Mutating a minibinder against a Cannabis sativa protein

The target is a Replication factor A C-terminal domain-containing protein from Cannabis sativa, possibly a single domain of it.

Target sequence: MTALQPTEIAKFWIQGKVVIKNLSQSFYYMSCPGCNKGAQKNYNERFLCLCGYESTATPRARIYGQINDDTGSVSVIMFGHEAEQVLGCYATKIIEYSEEEKNKHIENVINELTTKYWILQIYADQEKMKTQRYKNFNVYSIEEAKQEEVPNSSS

Starting binder sequence: VRIIESNEELLERYSDEIIKRQTVQSYFNDKKYAEEFLKELSKLKGMDEYVKEVRKEIKKEVEKRRKQQ

Every structure and outcome described here is computed by prediction rather than measured.

Binder residue I18, in helix 2, rests against target I119 and E149. What is the expected effect of I18K on binding, relative to the starting design? Binding is likely much impaired, and the start remains the current lead. The variant cannot be placed reliably on the target, so its contacts are unknown. Trading a hydrophobic side chain for a charged one may weaken the packing around target I119 in this sequence.

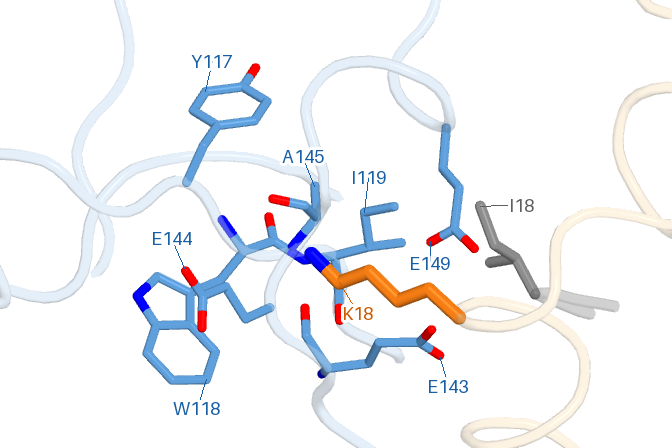
I18K laid onto the starting pose near target I119, E143 and E149, with the old side chain gray, the new one orange and target residues blue. Only one of the repeated predictions is pictured each time, with dashes for its possible hydrogen bonds; the discussion ignores those that don't recur across predictions.

Binder T23, also in helix 2, only grazes target Q121. If T23N is introduced, is binding predicted to drop? Yes, sharply, and the mutation is set aside. No dependable binding arrangement emerges. So light a contact does not explain the loss, though asparagine's modest taste for helices might contribute.

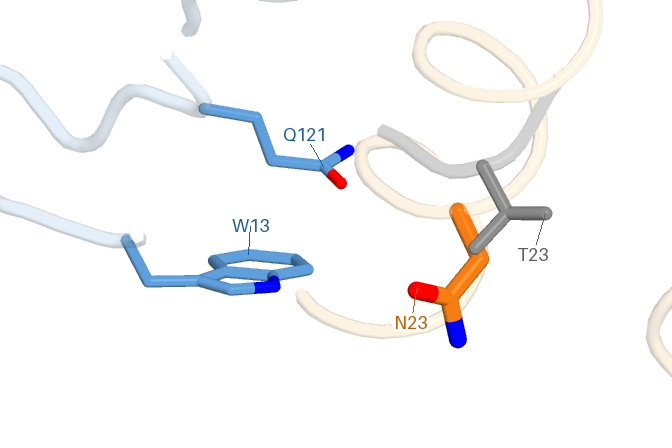
T23N laid onto the starting pose, with target W13 and Q121.

Binder R2, in the N-terminal loop, hydrogen bonds through its backbone to target D69 and T71. Is the R2Y variant a poorer predicted binder than the current lead? No, it is about equivalent, and the lead stands. Tyrosine keeps both bonds, although neighboring binder I3 loses touch with target I14. Position 2 seems to work through its main chain.

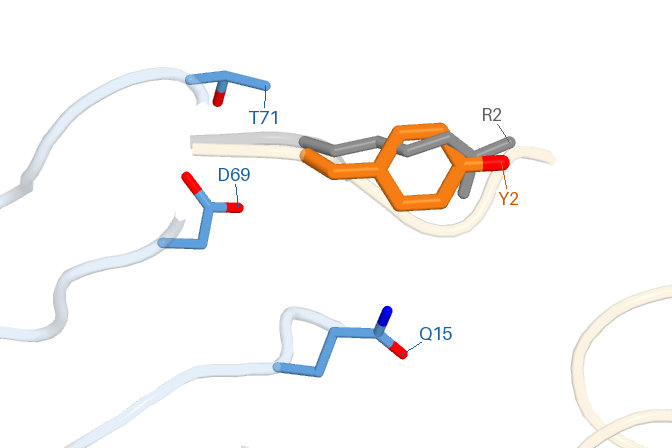
R2Y with target Q15, D69 and T71.

The next step pairs I18E with Q25E in helix 2. Binder I18 lies on target I119 and E149, while binder Q25 contacts target H81 and S141 and hydrogen bonds to Q85 and the backbone of I142. How is the pair expected to affect binding? It is likely much impaired, and neither mutation is kept. The binder's placement becomes uncertain. Both glutamates would face an acidic surface that includes target E82, E143 and E149, so repulsion is plausible, but their effects cannot be separated.

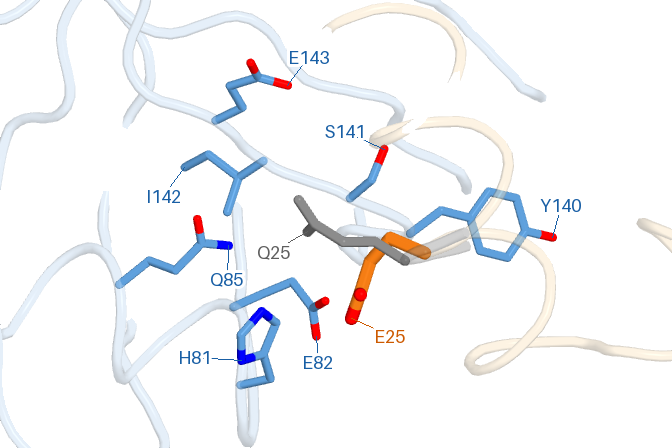
Q25E from the double mutant, laid onto the starting pose, with target H81, E82, Q85 and I142.

Binder V1 nestles against target I14, D69, S73 and V74, with a backbone hydrogen bond to T71. Suppose it becomes threonine, V1T: does predicted binding fall? Yes, by a large margin, so valine stays. The model finds no convincing complex. Threonine is shaped like valine but swaps a methyl for a hydroxyl, which suggests that this partly hydrophobic site is particular about its occupant.

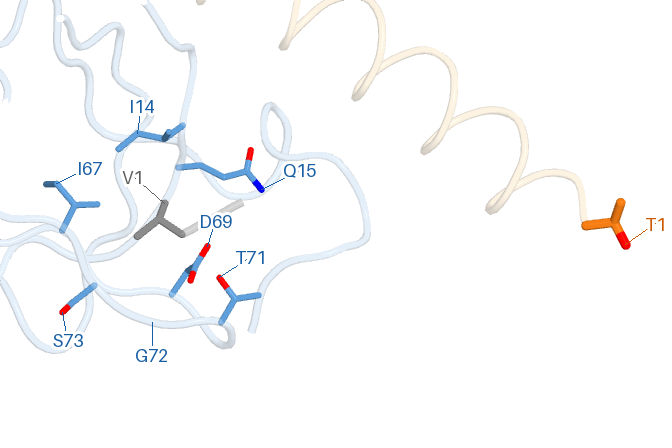
V1T laid onto the starting pose, with target I14, D69, T71 and S73.

Now I18K is combined with Q22L. Binder I18 touches target I119 and E149. Binder Q22, a turn further along helix 2, lies against target W13, I119, S141 and E143, and hydrogen bonds to S141, Q121 and the backbone of I119. Is this variant expected to bind more poorly than the current lead? No, it is a better predicted binder and becomes the lead.

Binder K18 forms salt bridges with target E143 and E149 and hydrogen bonds to the backbone of E144. Binder L22 covers target W13, I119, S141, I142 and E143, and binder Y14 gains contact with target E149. Since I18K alone fares badly, the lysine evidently depends on the leucine, which may supply the hydrophobic anchor that frees position 18 to pair with acids. Q22L is not tested alone, so the gain belongs to the pair.

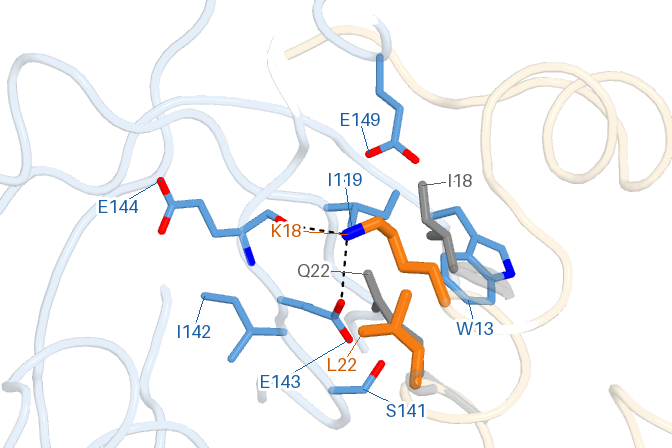
Q22L and I18K with target W13, I119, E143, E144 and E149.

Binder D16, in helix 2, has no lasting contact with the target. What should D16K do to binding? It is likely improved, and D16K joins the current lead. The lysine makes no lasting contact either, so the interface offers no direct explanation. A more positive binder may suit this acidic region of the target, or the helix itself may benefit.

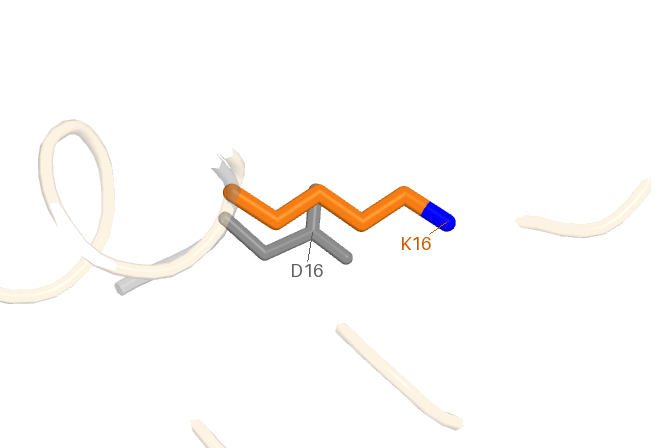
D16K, with no target residue close enough to be drawn.

Binder Y33, in helix 3, leans on target K11, Q121 and Y140 and hydrogen bonds to Q121. With Y33S in place, is binding predicted to drop? No, it is predicted to rise, and the serine is carried forward. S33 hydrogen bonds to target K11 through both side chain and backbone and still touches Y140, while binder S26 loses its contact with that tyrosine. A small polar residue may let the helix settle against K11 more comfortably than a ring does.

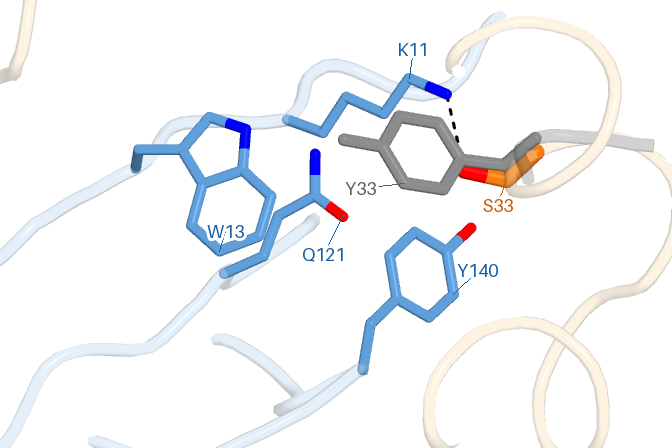
Y33S with target K11, W13, Q121 and Y140.

Binder Y14, in the loop between helices 1 and 2, hydrogen bonds to target Q15 and lies across Q15, I119 and E149. Does Y14R make a poorer predicted binder than the current lead? Yes, a far poorer one, and it is discarded. No trustworthy arrangement is found. Despite the acids nearby, a flexible arginine probably cannot replace the flat ring over target I119.

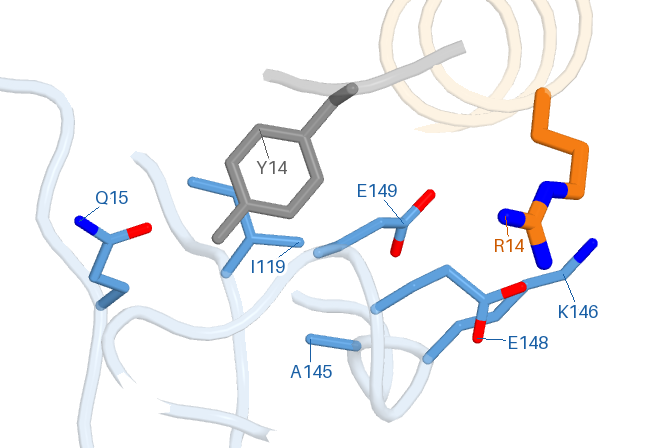
Y14R laid onto the lead's pose, with target Q15, I119 and E149.

Binder S33 hydrogen bonds to target K11 and touches Y140. How is S33F expected to compare with the current lead? Binding is likely impaired, so serine remains. Phenylalanine contacts target K11, Q121 and Y140, much as the original tyrosine does, but makes no hydrogen bonds to K11. Binder I19 and S26 gain contacts with target W13 and Y140 respectively, while binder Q25 loses one with target E82. The added packing apparently does not repay the lost polar bonds.

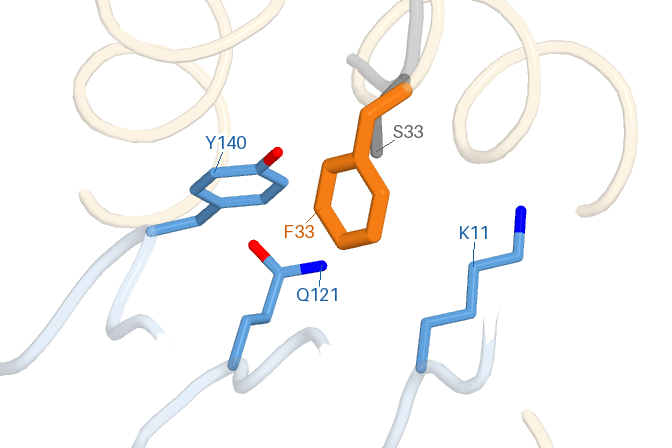
S33F with target K11, Q121 and Y140.

Binder E12, in helix 1, makes no steady contact with the target. Assuming E12K is made, does predicted binding decline? No, it stays level, and the lead is unchanged. The lysine also stays clear of the target. Set beside D16K, this suggests that added positive charge does not help everywhere.

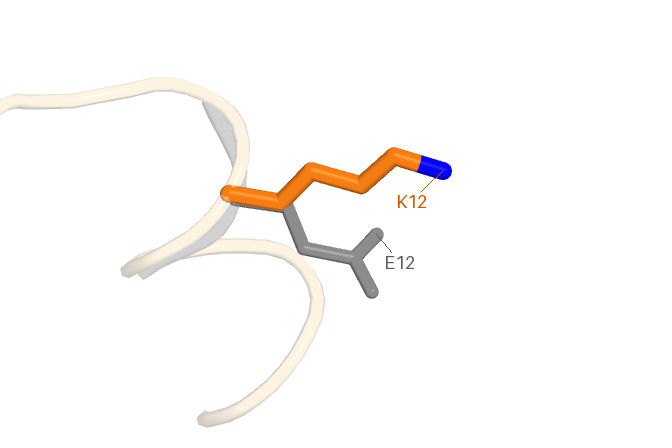
E12K, with no target residue near enough to be shown.

In the current lead, binder R2 has a backbone hydrogen bond to target D69 and a salt bridge with D70. Is R2Q predicted to be a poorer binder? No, an equivalent one, and arginine is retained. Glutamine gives up the salt bridge but bonds through its backbone to target D69 and T71 and rests against T71. As with R2Y, the main chain seems to matter more than the side chain.

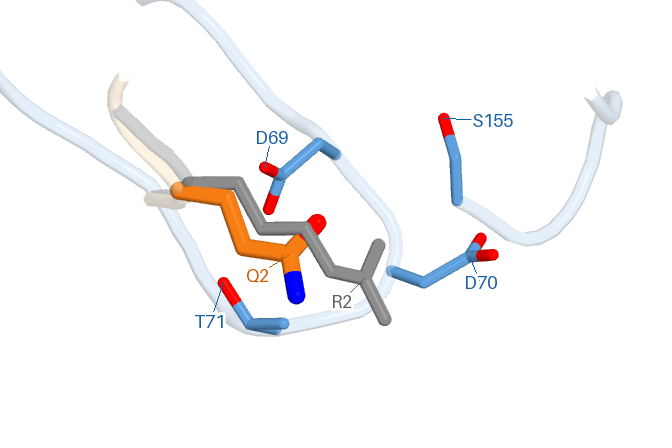
R2Q with target D69, D70 and T71.

This step makes I3L and L22F together. Binder I3, in the N-terminal loop, sits against target F12 and I14, and binder L22 covers target W13, I119 and S141 through E143. What is the expected outcome for binding? It is likely much impaired, and both mutations are dropped. The complex is too uncertain to read contacts from. A ring may crowd the site at position 22, or leucine may fit poorly at position 3; either or both could be responsible.

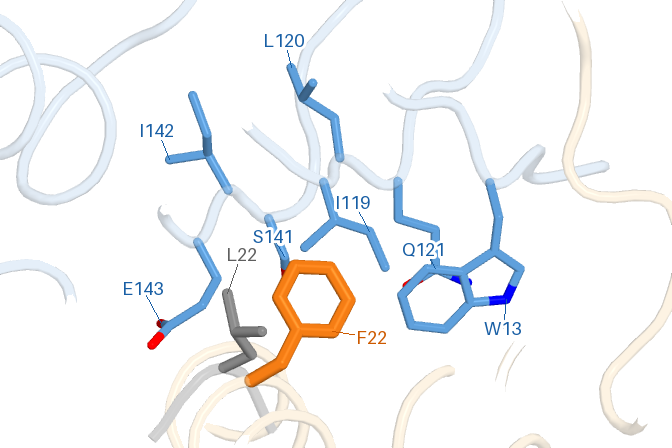
L22F from the double mutant, with target W13, I119, S141 and I142.

Binder N29, in helix 2, hydrogen bonds to target E82 and the backbone of Y140, and also rests on Y140. If N29E is introduced, is binding predicted to weaken? Yes, greatly, so asparagine stays. Glutamate still touches target Y140, but both hydrogen bonds vanish and its negative charge sits beside target E82. Replacing a hydrogen bond donor with a repelling charge is the likely cause.

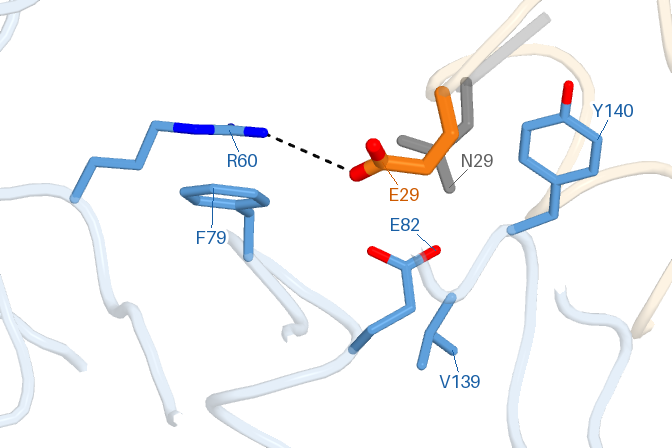
N29E with target E82, V139 and Y140.

Next come Q25E and S33L together. Binder Q25 contacts target H81, E82 and S141 and hydrogen bonds to Q85 and the I142 backbone, while binder S33 bonds to target K11 and touches Y140. Is the variant a poorer predicted binder than the current lead? Yes, much poorer, and it is not kept. Binder E25 loses its hydrogen bonds and lies near target E82 and E143. Binder L33 contacts target K11, Q121 and Y140 without bonding to K11, and binder Y14 and K18 both lose packing against target E149. Repulsion and lost polar bonds could each contribute.

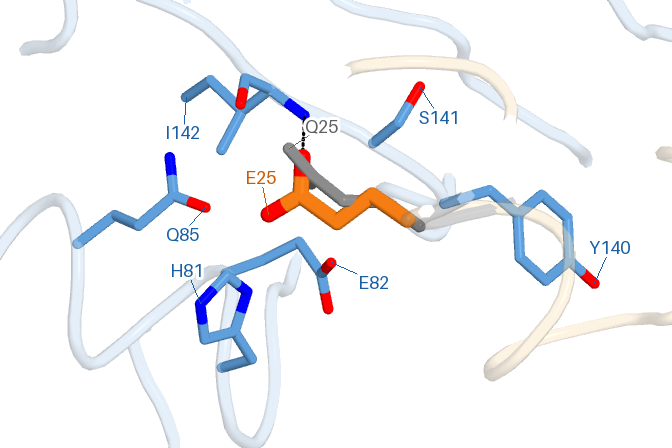
Q25E from the pair with S33L, with target H81, E82, Q85 and S141.

Binder R13, in helix 1, lies against target Q15 and hydrogen bonds to it, and binder Q25 bonds to target Q85 and the I142 backbone. How are R13K and Q25E together expected to affect binding? It is likely impaired, and the lead holds. Binder K13 only brushes target Q15. Binder E25 keeps its hydrogen bonds this time but still sits close to target E82, and binder S33 loses its backbone bond to target K11. Every variant carrying Q25E fares worse, which is consistent with repulsion, although the mutation is never tested alone.

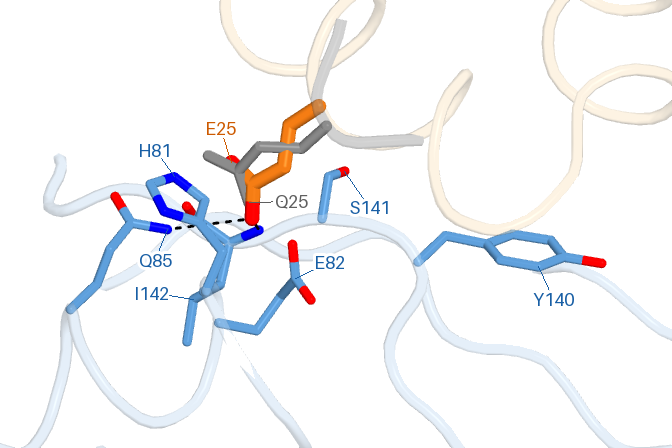
Q25E from the pair with R13K, with target H81, E82, Q85 and I142.

Binder N29 links target E82 and the Y140 backbone through hydrogen bonds. Suppose N29D is made: is binding predicted to drop? Yes, steeply, and the mutation is rejected. Aspartate loses both bonds and the packing on Y140, and it brings a like charge close to E82. Because it nearly matches asparagine in size, this result and N29E together point to charge and the missing donor rather than length.

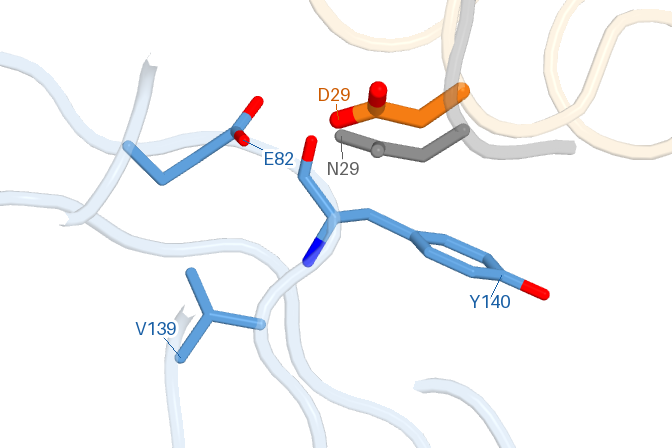
N29D with target E82, V139 and Y140.

Binder V1 sits among target I14, D69, S73 and V74, and binder E36, in helix 3, forms a salt bridge with target K11. Does combining V1Y with E36Q give a poorer predicted binder? Yes, far poorer, and neither is adopted. Binder Y1 keeps the backbone bond to target T71 and most of valine's contacts but loses D69, while binder Q36 hardly reaches target K11. An oversized ring, the missing salt bridge or both may account for the loss.

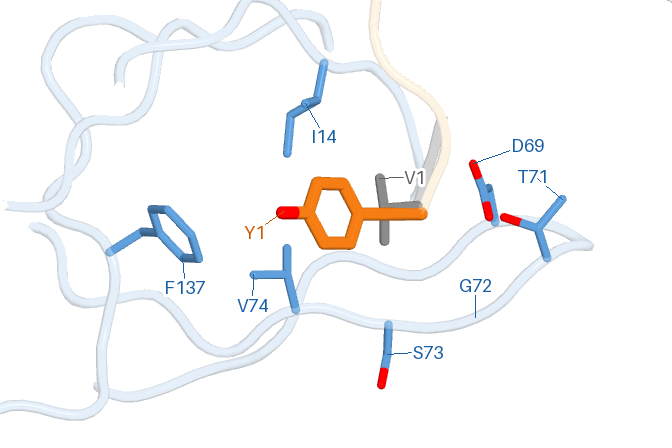
V1Y from the double mutant, with target I14, D69, T71, S73 and V74.

Binder L22 lies over target W13, I119, S141, I142 and E143. What is expected of L22I relative to the current lead? Binding is likely much impaired, so leucine stays. The variant has no reliably modelled position on the target. Isoleucine is the same size but branches next to the backbone, so shape and helix preference probably matter here as well as hydrophobicity.

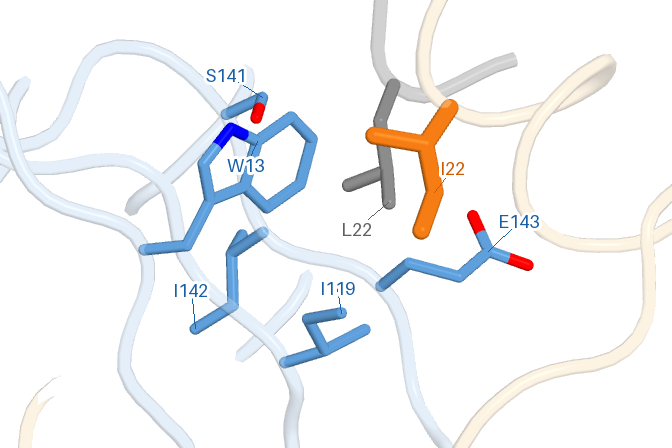
L22I with target W13, I119, S141, I142 and E143.

The best design overall carries D16K, I18K, Q22L and Y33S. It is predicted to bind far better than the start, with a confidently modelled interface.

Final binder sequence: VRIIESNEELLERYSKEKIKRLTVQSYFNDKKSAEEFLKELSKLKGMDEYVKEVRKEIKKEVEKRRKQQ

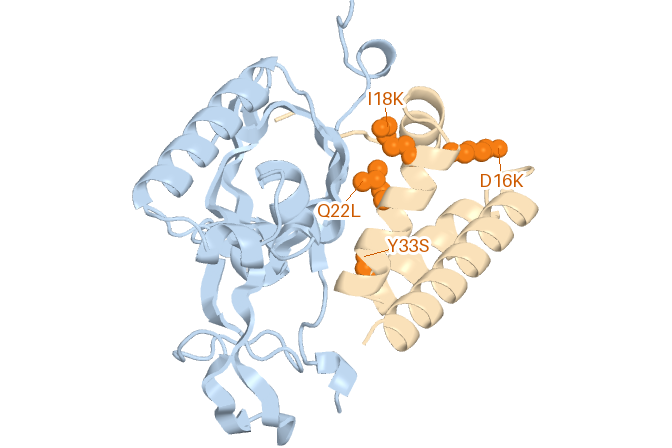
The whole final complex, with the target pale blue, the binder pale orange and the side chains that differ from the start as orange spheres.

For this target, the predictions favor a hydrophobic center with well-matched polar groups around it. The center is leucine at binder position 22, over target W13 and I119, with tyrosine at 14 nearby. Lysine at 18 pairs with target E143 and E149, but is favored only alongside that leucine. Neutral amides at binder positions 25 and 29 suit the surface around target E82, Q85 and Y140. A small hydrogen-bonding serine at 33 suits target K11, which binder E36 also engages. At the N-terminus, the predictions favor valine at position 1, while position 2 tolerates varied side chains that keep its backbone bonds. Away from the interface, lysine is favored at 16 for unclear reasons and makes little difference at 12.

The predictions argue against acids facing the target's glutamates, most clearly at binder position 29, and against bulky residues at 33 or arginine at 14. They also caution against seemingly mild swaps such as V1T, L22I and T23N, each of which brings a large predicted loss of binding.